Student: The target is a carrier domain-containing protein from Bacillota: MTIREAILQKIRGYQFVSAPVTGKSNLYTDLGFDSLSFVGLLFQIEEEYGITFGIMEMELCLQVDNLIAMTERKVREQDGNHD

The starting nanobody is: QVQLQESGGGLVMTGGSLRLSCAVSGRTSSLDAVAWFRQAPGKEREFVSGMFWIMGSTYSADSVKDRFTISRDKTKNTVYLQMNSLKPEDTAVYYCAAGELSTVRGFIKPEAYDYWGQGTQVTVSS

Predicted starting complex, target first:
Amino acid sequence: MTIREAILQKIRGYQFVSAPVTGKSNLYTDLGFDSLSFVGLLFQIEEEYGITFGIMEMELCLQVDNLIAMTERKVREQDGNHD
Amino acid sequence: QVQLQESGGGLVMTGGSLRLSCAVSGRTSSLDAVAWFRQAPGKEREFVSGMFWIMGSTYSADSVKDRFTISRDKTKNTVYLQMNSLKPEDTAVYYCAAGELSTVRGFIKPEAYDYWGQGTQVTVSS
Repeated sequence: MTIREAILQKIRGYQFVSAPVTGKSNLYTDLGFDSLSFVGLLFQIEEEYGITFGIMEMELCLQVDNLIAMTERKVREQDGNHD
Repeated sequence: QVQLQESGGGLVMTGGSLRLSCAVSGRTSSLDAVAWFRQAPGKEREFVSGMFWIMGSTYSADSVKDRFTISRDKTKNTVYLQMNSLKPEDTAVYYCAAGELSTVRGFIKPEAYDYWGQGTQVTVSS
């Protein structure tokens, strides 16, 4: 499963998410996330992929495409440093 | 450069409520977060609830998220922790902490926080 598919699946798994999830969706304004669920989602992604989000990246991650791209980049950088 | 002063702790019965206050003073413009931690005897300091200072976003530990609410009064520069439905396992010294974080993960880690209050005791009896 791609990182994109995995992140979309995680977002769709939240019980309050009823609208279609697209790459253009904003977690707060389009999908009903609040602070607790947003920070929780970031922690869940960090745990799964062994990556770390910076404080300055946090607001960008409210848009689904940005969250996915940031995760992909960080995983790629991690793989490029090790086998 | 940042000073924190907790107040509002005390003895309360199971099911009761308390509101903790943390007065924040000094150079607060560079802070990324203010959070509450707690430490029970023989245990490590653990994250309770916190606020990202600029975004205003809040986050609480799973064990308290349904019962504790963090808020801020910008006019008094004071952060509050409203604790409802208290249980004996909530008994601990509660600390207010402030920090210039680098990562989102640091938000829940005591070692990421630069400034600490002296703590206020909360005791929940049955």

Tutor: Every structure here, and every verdict on binding, is computed rather than measured.

Student: Numbering each chain sequentially, the first step is Thr58Gly in the binder's CDR2. What happens?

Tutor: It is predicted to diminish binding. Thr58's backbone hydrogen-bonds to target Ser35, whereas glycine only grazes target Leu36, and binder Ser57 loses its bond to target Tyr28. Glycine may loosen this stretch. The starting design remains the current lead.

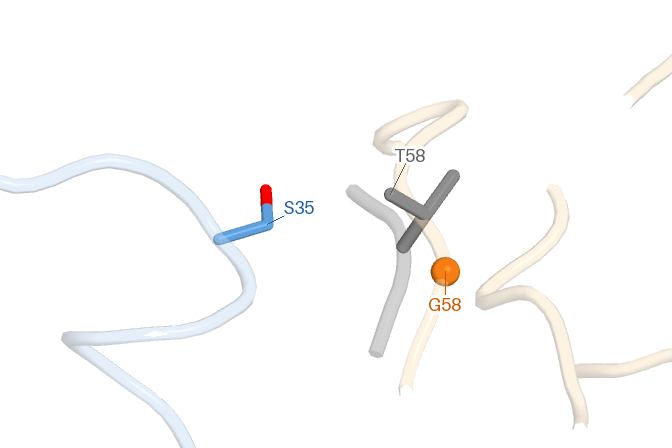
Thr58Gly beside target Ser35, with the old side chain gray, the new orange and target residues blue. These views use one predicted model apiece and draw its polar contacts as dashes; the description keeps to bonds found in a majority of the models.

Student: What about Asp32Thr in CDR1?

Tutor: It ranks higher and becomes the current lead. Aspartate hardly reaches target Ile55, while threonine rests against it, and an uncharged, methyl-bearing residue plausibly suits that hydrophobic neighbour. Meanwhile binder Leu101 eases off Ile55, and binder Arg105 leaves target Phe43 for the backbone of target Ile51.

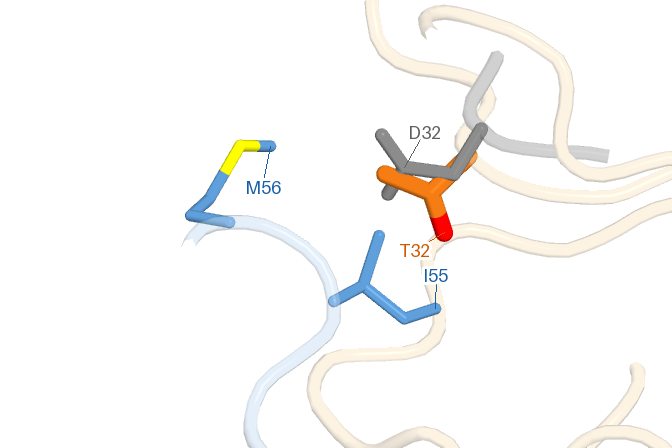
Asp32Thr with target Ile55 and Met56.

Student: And Leu101Thr in CDR3?

Tutor: Predicted affinity is far lower. Both residues merely brush target Ile55, so direct contact explains little. Elsewhere, binder Met55 loses target Phe38, and binder Arg105 trades its backbone bond for a salt bridge with target Glu46.

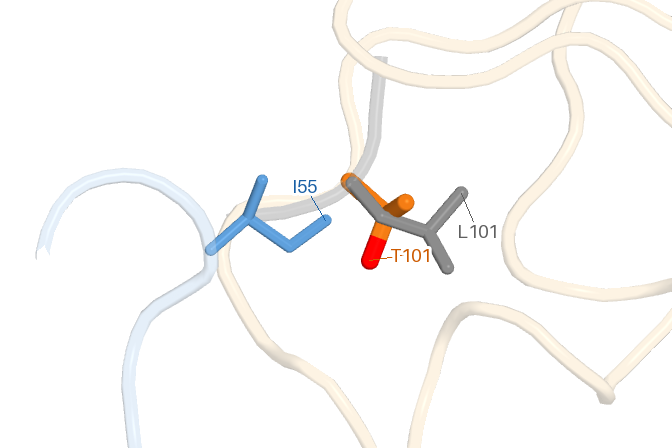
Leu101Thr with target Ile55.

Student: How does Leu101Tyr compare?

Tutor: It ranks far below the current lead. Tyrosine finds no lasting contact, and binder Tyr59 and Ile108 both lose target Phe43. With smaller and larger replacements both costly, leucine may help shape the loop, and it stays.

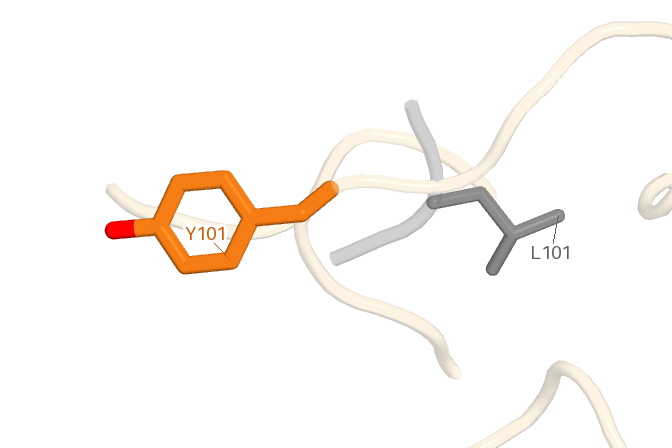
Leu101Tyr, with the old binder laid onto the new pose and no target residue close enough to draw.

Student: What does Tyr59Thr do in CDR2?

Tutor: It is predicted to impair binding severely. The ring lies across target Leu36, Val39 and Phe43. Threonine instead touches target Ser35 and hydrogen-bonds to Leu36's backbone, apparently a poor exchange for covering a hydrophobic helix face.

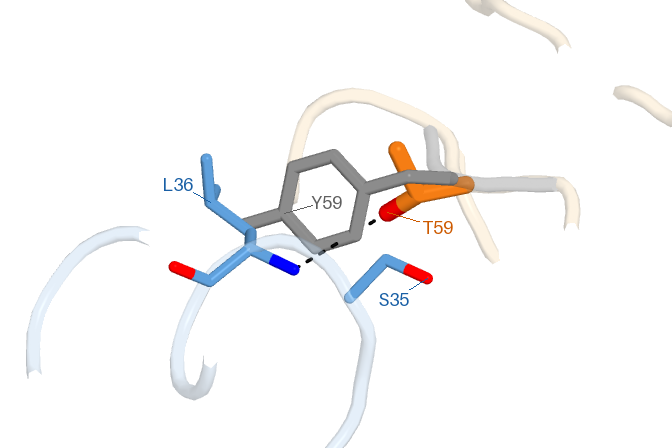
Tyr59Thr with target Ser35 and Leu36, the old binder laid onto the new pose.

Student: And Arg105His in CDR3?

Tutor: Predicted binding is about the same, and arginine stays. Its hydrogen bond to target Ile51's backbone gives way to glancing contacts with target Phe43, Glu46 and Thr52, suggesting that bond contributes little.

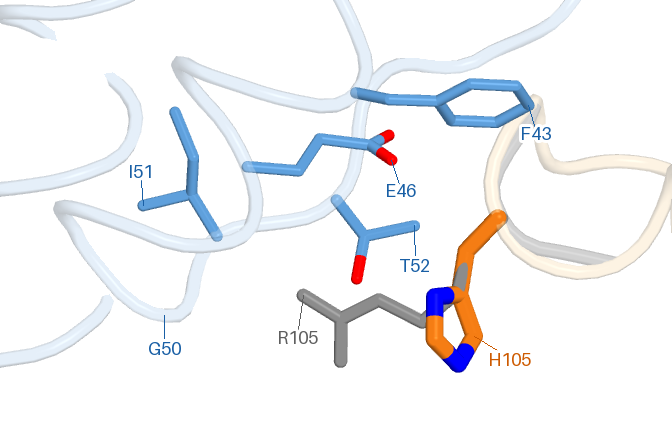
Arg105His with target Phe43, Glu46, Ile51 and Thr52.

Student: What about Met55Arg with Gly56Ile in CDR2?

Tutor: The pair ranks far lower. Beforehand, binder Met55 nestles among target Phe38, Met58, Glu59 and Leu62, and binder Gly56 skims target Ser35. The variant cannot be placed reliably. Burying a charge or crowding the glycine's space could be responsible, but neither edit is isolated.

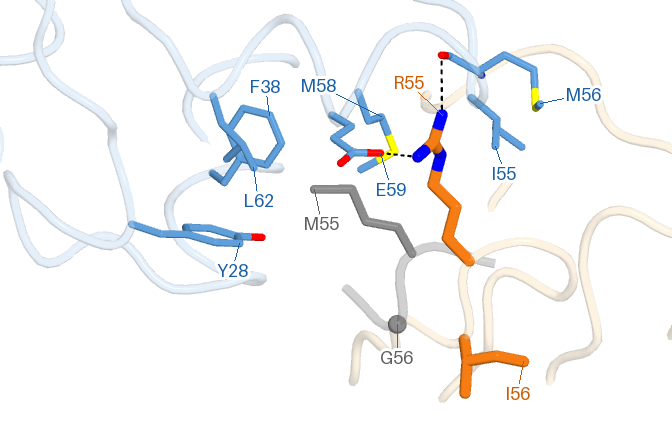
Met55Arg and Gly56Ile with target Phe38, Met58, Glu59 and Leu62.

Student: Next door, how do Ser57Phe and Thr58Tyr fare?

Tutor: Together they are predicted to boost binding, and both enter the current lead. Serine's hydrogen bond to target Tyr28 is replaced by a ring contacting target Tyr28, Phe38, Met58, Glu59 and Leu62. Binder Thr58 has only faint contacts by now, whereas tyrosine lies against target Ser35 and Leu36, with a backbone hydrogen bond to Ser35. Binder Met55 gives up target Phe38 and Met58, and binder Thr32 loses its packing against target Ile55. Burying more hydrophobic surface probably outweighs those losses, though neither edit can be credited alone.

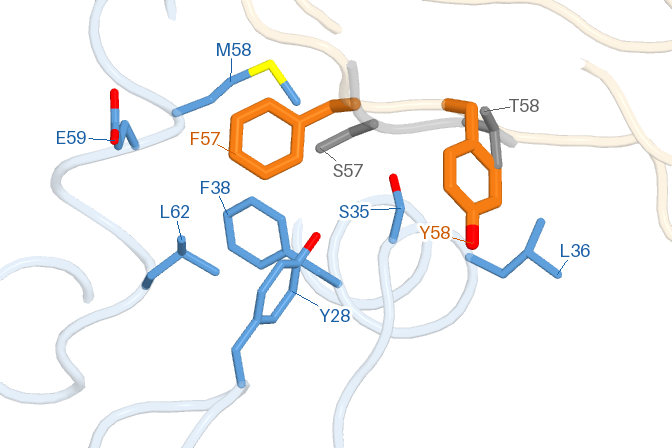
Ser57Phe and Thr58Tyr with target Tyr28, Ser35, Leu36, Phe38, Met58, Glu59 and Leu62.

Student: What follows from Phe107Leu in CDR3?

Tutor: It is predicted to bind better and is carried forward. Neither residue holds a contact with the target, so the effect looks indirect. Binder Arg105 leaves target Ile51, rests on target Phe43, bonds to its backbone and forms a salt bridge with target Glu46. Binder Phe52 and Val104 lose target Val39 and Glu46, respectively. Perhaps leucine lets the loop settle differently.

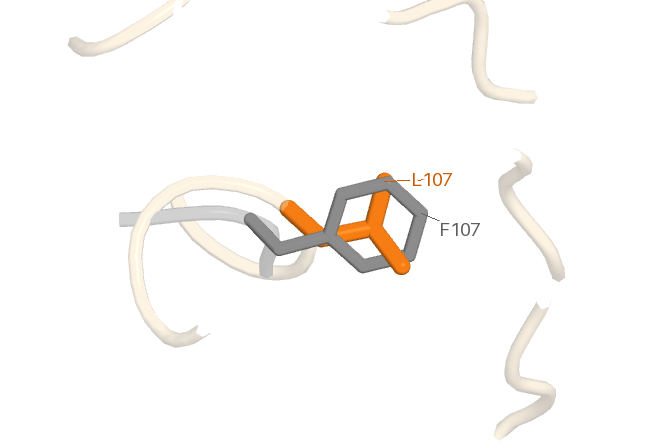
Phe107Leu, with no target residue near enough to draw.

Student: And Ser102Thr in that loop?

Tutor: The ranking hardly moves, so serine stays. Both residues make a backbone-to-backbone hydrogen bond with target Ile55, which an added methyl leaves intact.

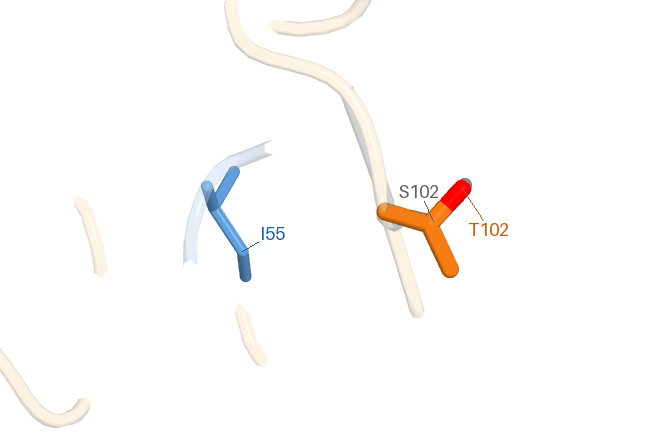
Ser102Thr with target Ile55.

Student: What about Val104Tyr with Arg105Gly?

Tutor: They are predicted to bind far worse. Valine fits among target Leu42, Phe43, Phe53 and Met58 and pairs its backbone with Phe53's, while arginine bridges to target Glu46 and Glu47. No trustworthy arrangement emerges for the variant. Tyrosine may overfill the pocket, and glycine removes the charge, but their effects cannot be separated.

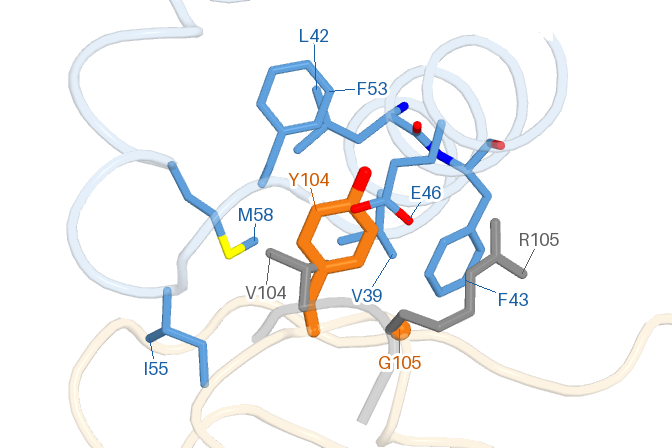
Val104Tyr and Arg105Gly with target Leu42, Phe43, Glu46, Phe53 and Met58.

Student: Back in CDR2, what does Tyr59Phe do?

Tutor: Predicted affinity is essentially unchanged, and tyrosine is retained. Phenylalanine covers the same target Leu36, Val39 and Phe43, so the ring seems to matter more than the hydroxyl.

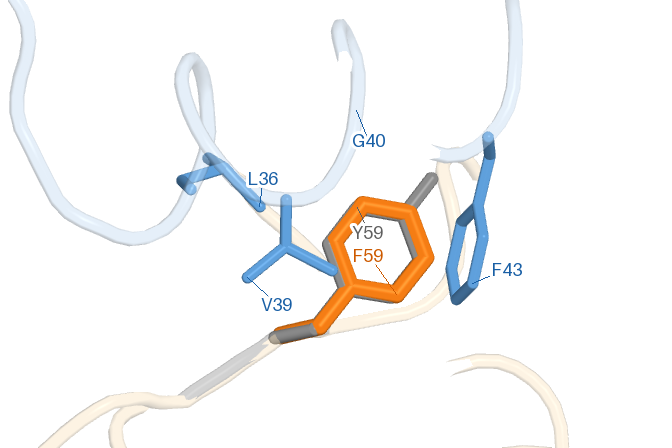
Tyr59Phe with target Leu36, Val39, Gly40 and Phe43.

Student: And Tyr59Val combined with Ser102Val?

Tutor: That step is predicted to diminish binding sharply. The modelled complex is too uncertain to show what replaces the ring's contacts or the backbone bond to target Ile55. Losing the ring is the likelier cause, given Tyr59Thr, although Ser102Val may contribute.

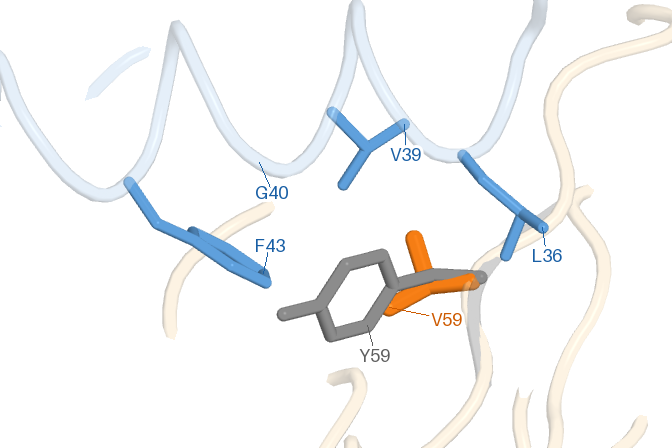
Tyr59Val with target Leu36, Val39 and Phe43, the variant laid onto the earlier design's pose.

Student: How about Ser102Ala alone?

Tutor: It ranks about level with the current lead and is not adopted. Alanine keeps the backbone bond to target Ile55, so serine's hydroxyl appears dispensable.

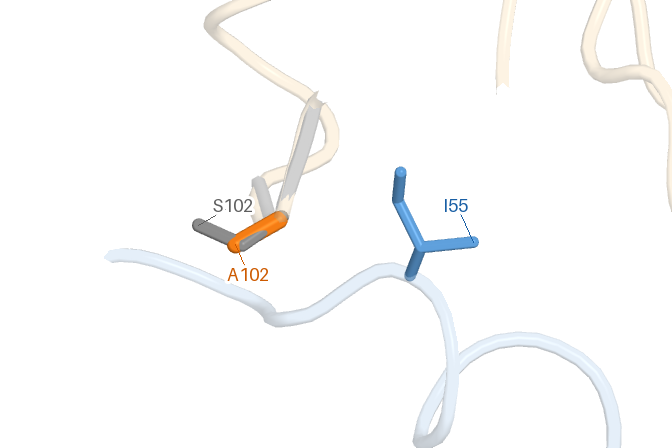
Ser102Ala with target Ile55.

Student: What happens with Tyr59Ser and Arg105Lys?

Tutor: They are predicted to impair binding. Of the ring's three partners, serine keeps only target Val39. Lysine touches target Glu46 and bonds to target Ile51's backbone, but lacks arginine's salt bridges and its hold on target Phe43. Binder Phe57 also loses target Glu59. Either edit could matter, and keeping the charge does not preserve the contacts here.

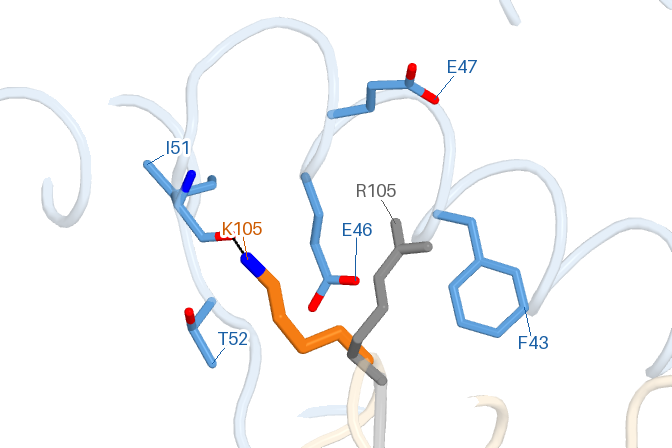
Arg105Lys with target Phe43, Glu46, Glu47 and Ile51.

Student: And Ile54Val in CDR2?

Tutor: Predicted binding holds steady, and isoleucine stays. It only grazes target Ile55 and Met56, so the shorter valine, with no persistent contact, presumably has little to lose.

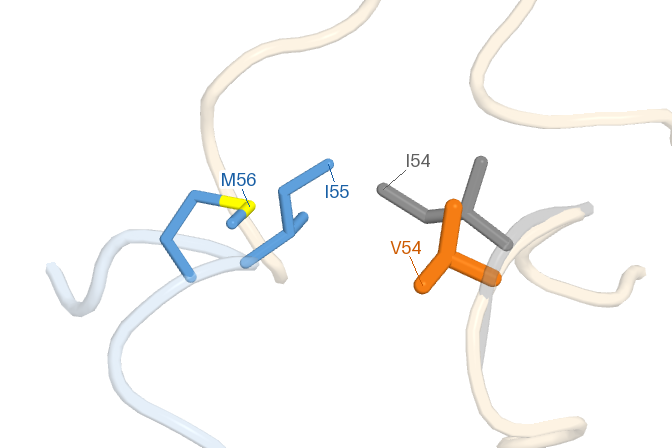
Ile54Val with target Ile55 and Met56.

Student: What does Ser102Gly do?

Tutor: It ranks about the same, leaving the current lead in place. The backbone bond to target Ile55 survives even without a side chain.

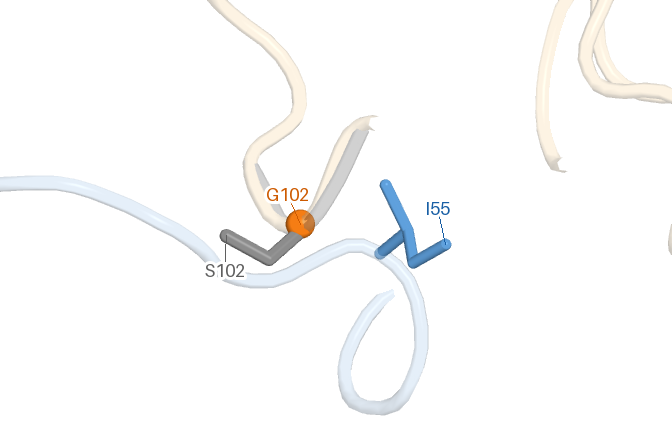
Ser102Gly with target Ile55.

Student: Which design comes out best overall?

Tutor: The one carrying Asp32Thr, Ser57Phe, Thr58Tyr and Phe107Leu. It is predicted to bind far better than the start, with a confidently modelled interface: QVQLQESGGGLVMTGGSLRLSCAVSGRTSSLTAVAWFRQAPGKEREFVSGMFWIMGFYYSADSVKDRFTISRDKTKNTVYLQMNSLKPEDTAVYYCAAGELSTVRGLIKPEAYDYWGQGTQVTVSS

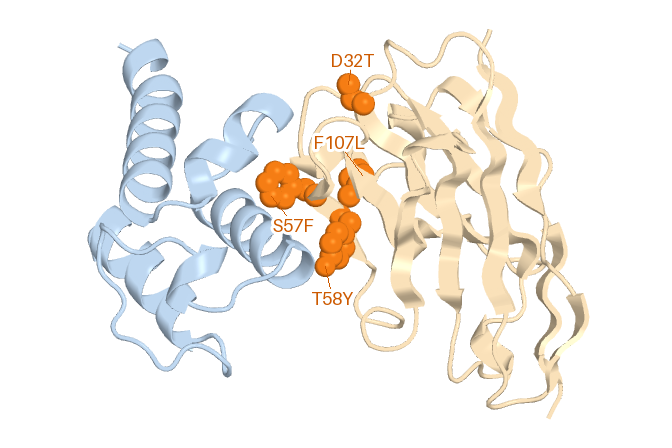
The final complex, with the target pale blue, the binder pale orange and side chains that differ from the start as orange spheres.

Student: So what does this target want from a binder?

Tutor: The predictions favor hydrophobic coverage of its helices. In CDR2 that means aromatic rings: binder Phe57 against target Tyr28, Phe38 and Leu62, alongside binder Tyr58 at target Ser35 and Leu36, and tyrosine or phenylalanine at binder position 59 across target Leu36, Val39 and Phe43. Binder Phe52 and Met55 cover target Ile55.

In CDR3 they favor a compact Val104 in the hydrophobic pocket, Ile108 against target Phe43, and backbone bonds from binder positions 102 and 104 to target Ile55 and Phe53. Position 102 accepts several small residues. Binder Arg105 complements target Glu46 and Glu47, though histidine ranks similarly in an earlier lead. Away from the main contacts, the preferred binder residues are Thr32, Leu101 and Leu107.

The changes to avoid, by these predictions, are removing the binder's ring at 59, putting glycine at 58, swapping Leu101 for threonine or tyrosine, and the pairs Met55Arg with Gly56Ile and Val104Tyr with Arg105Gly.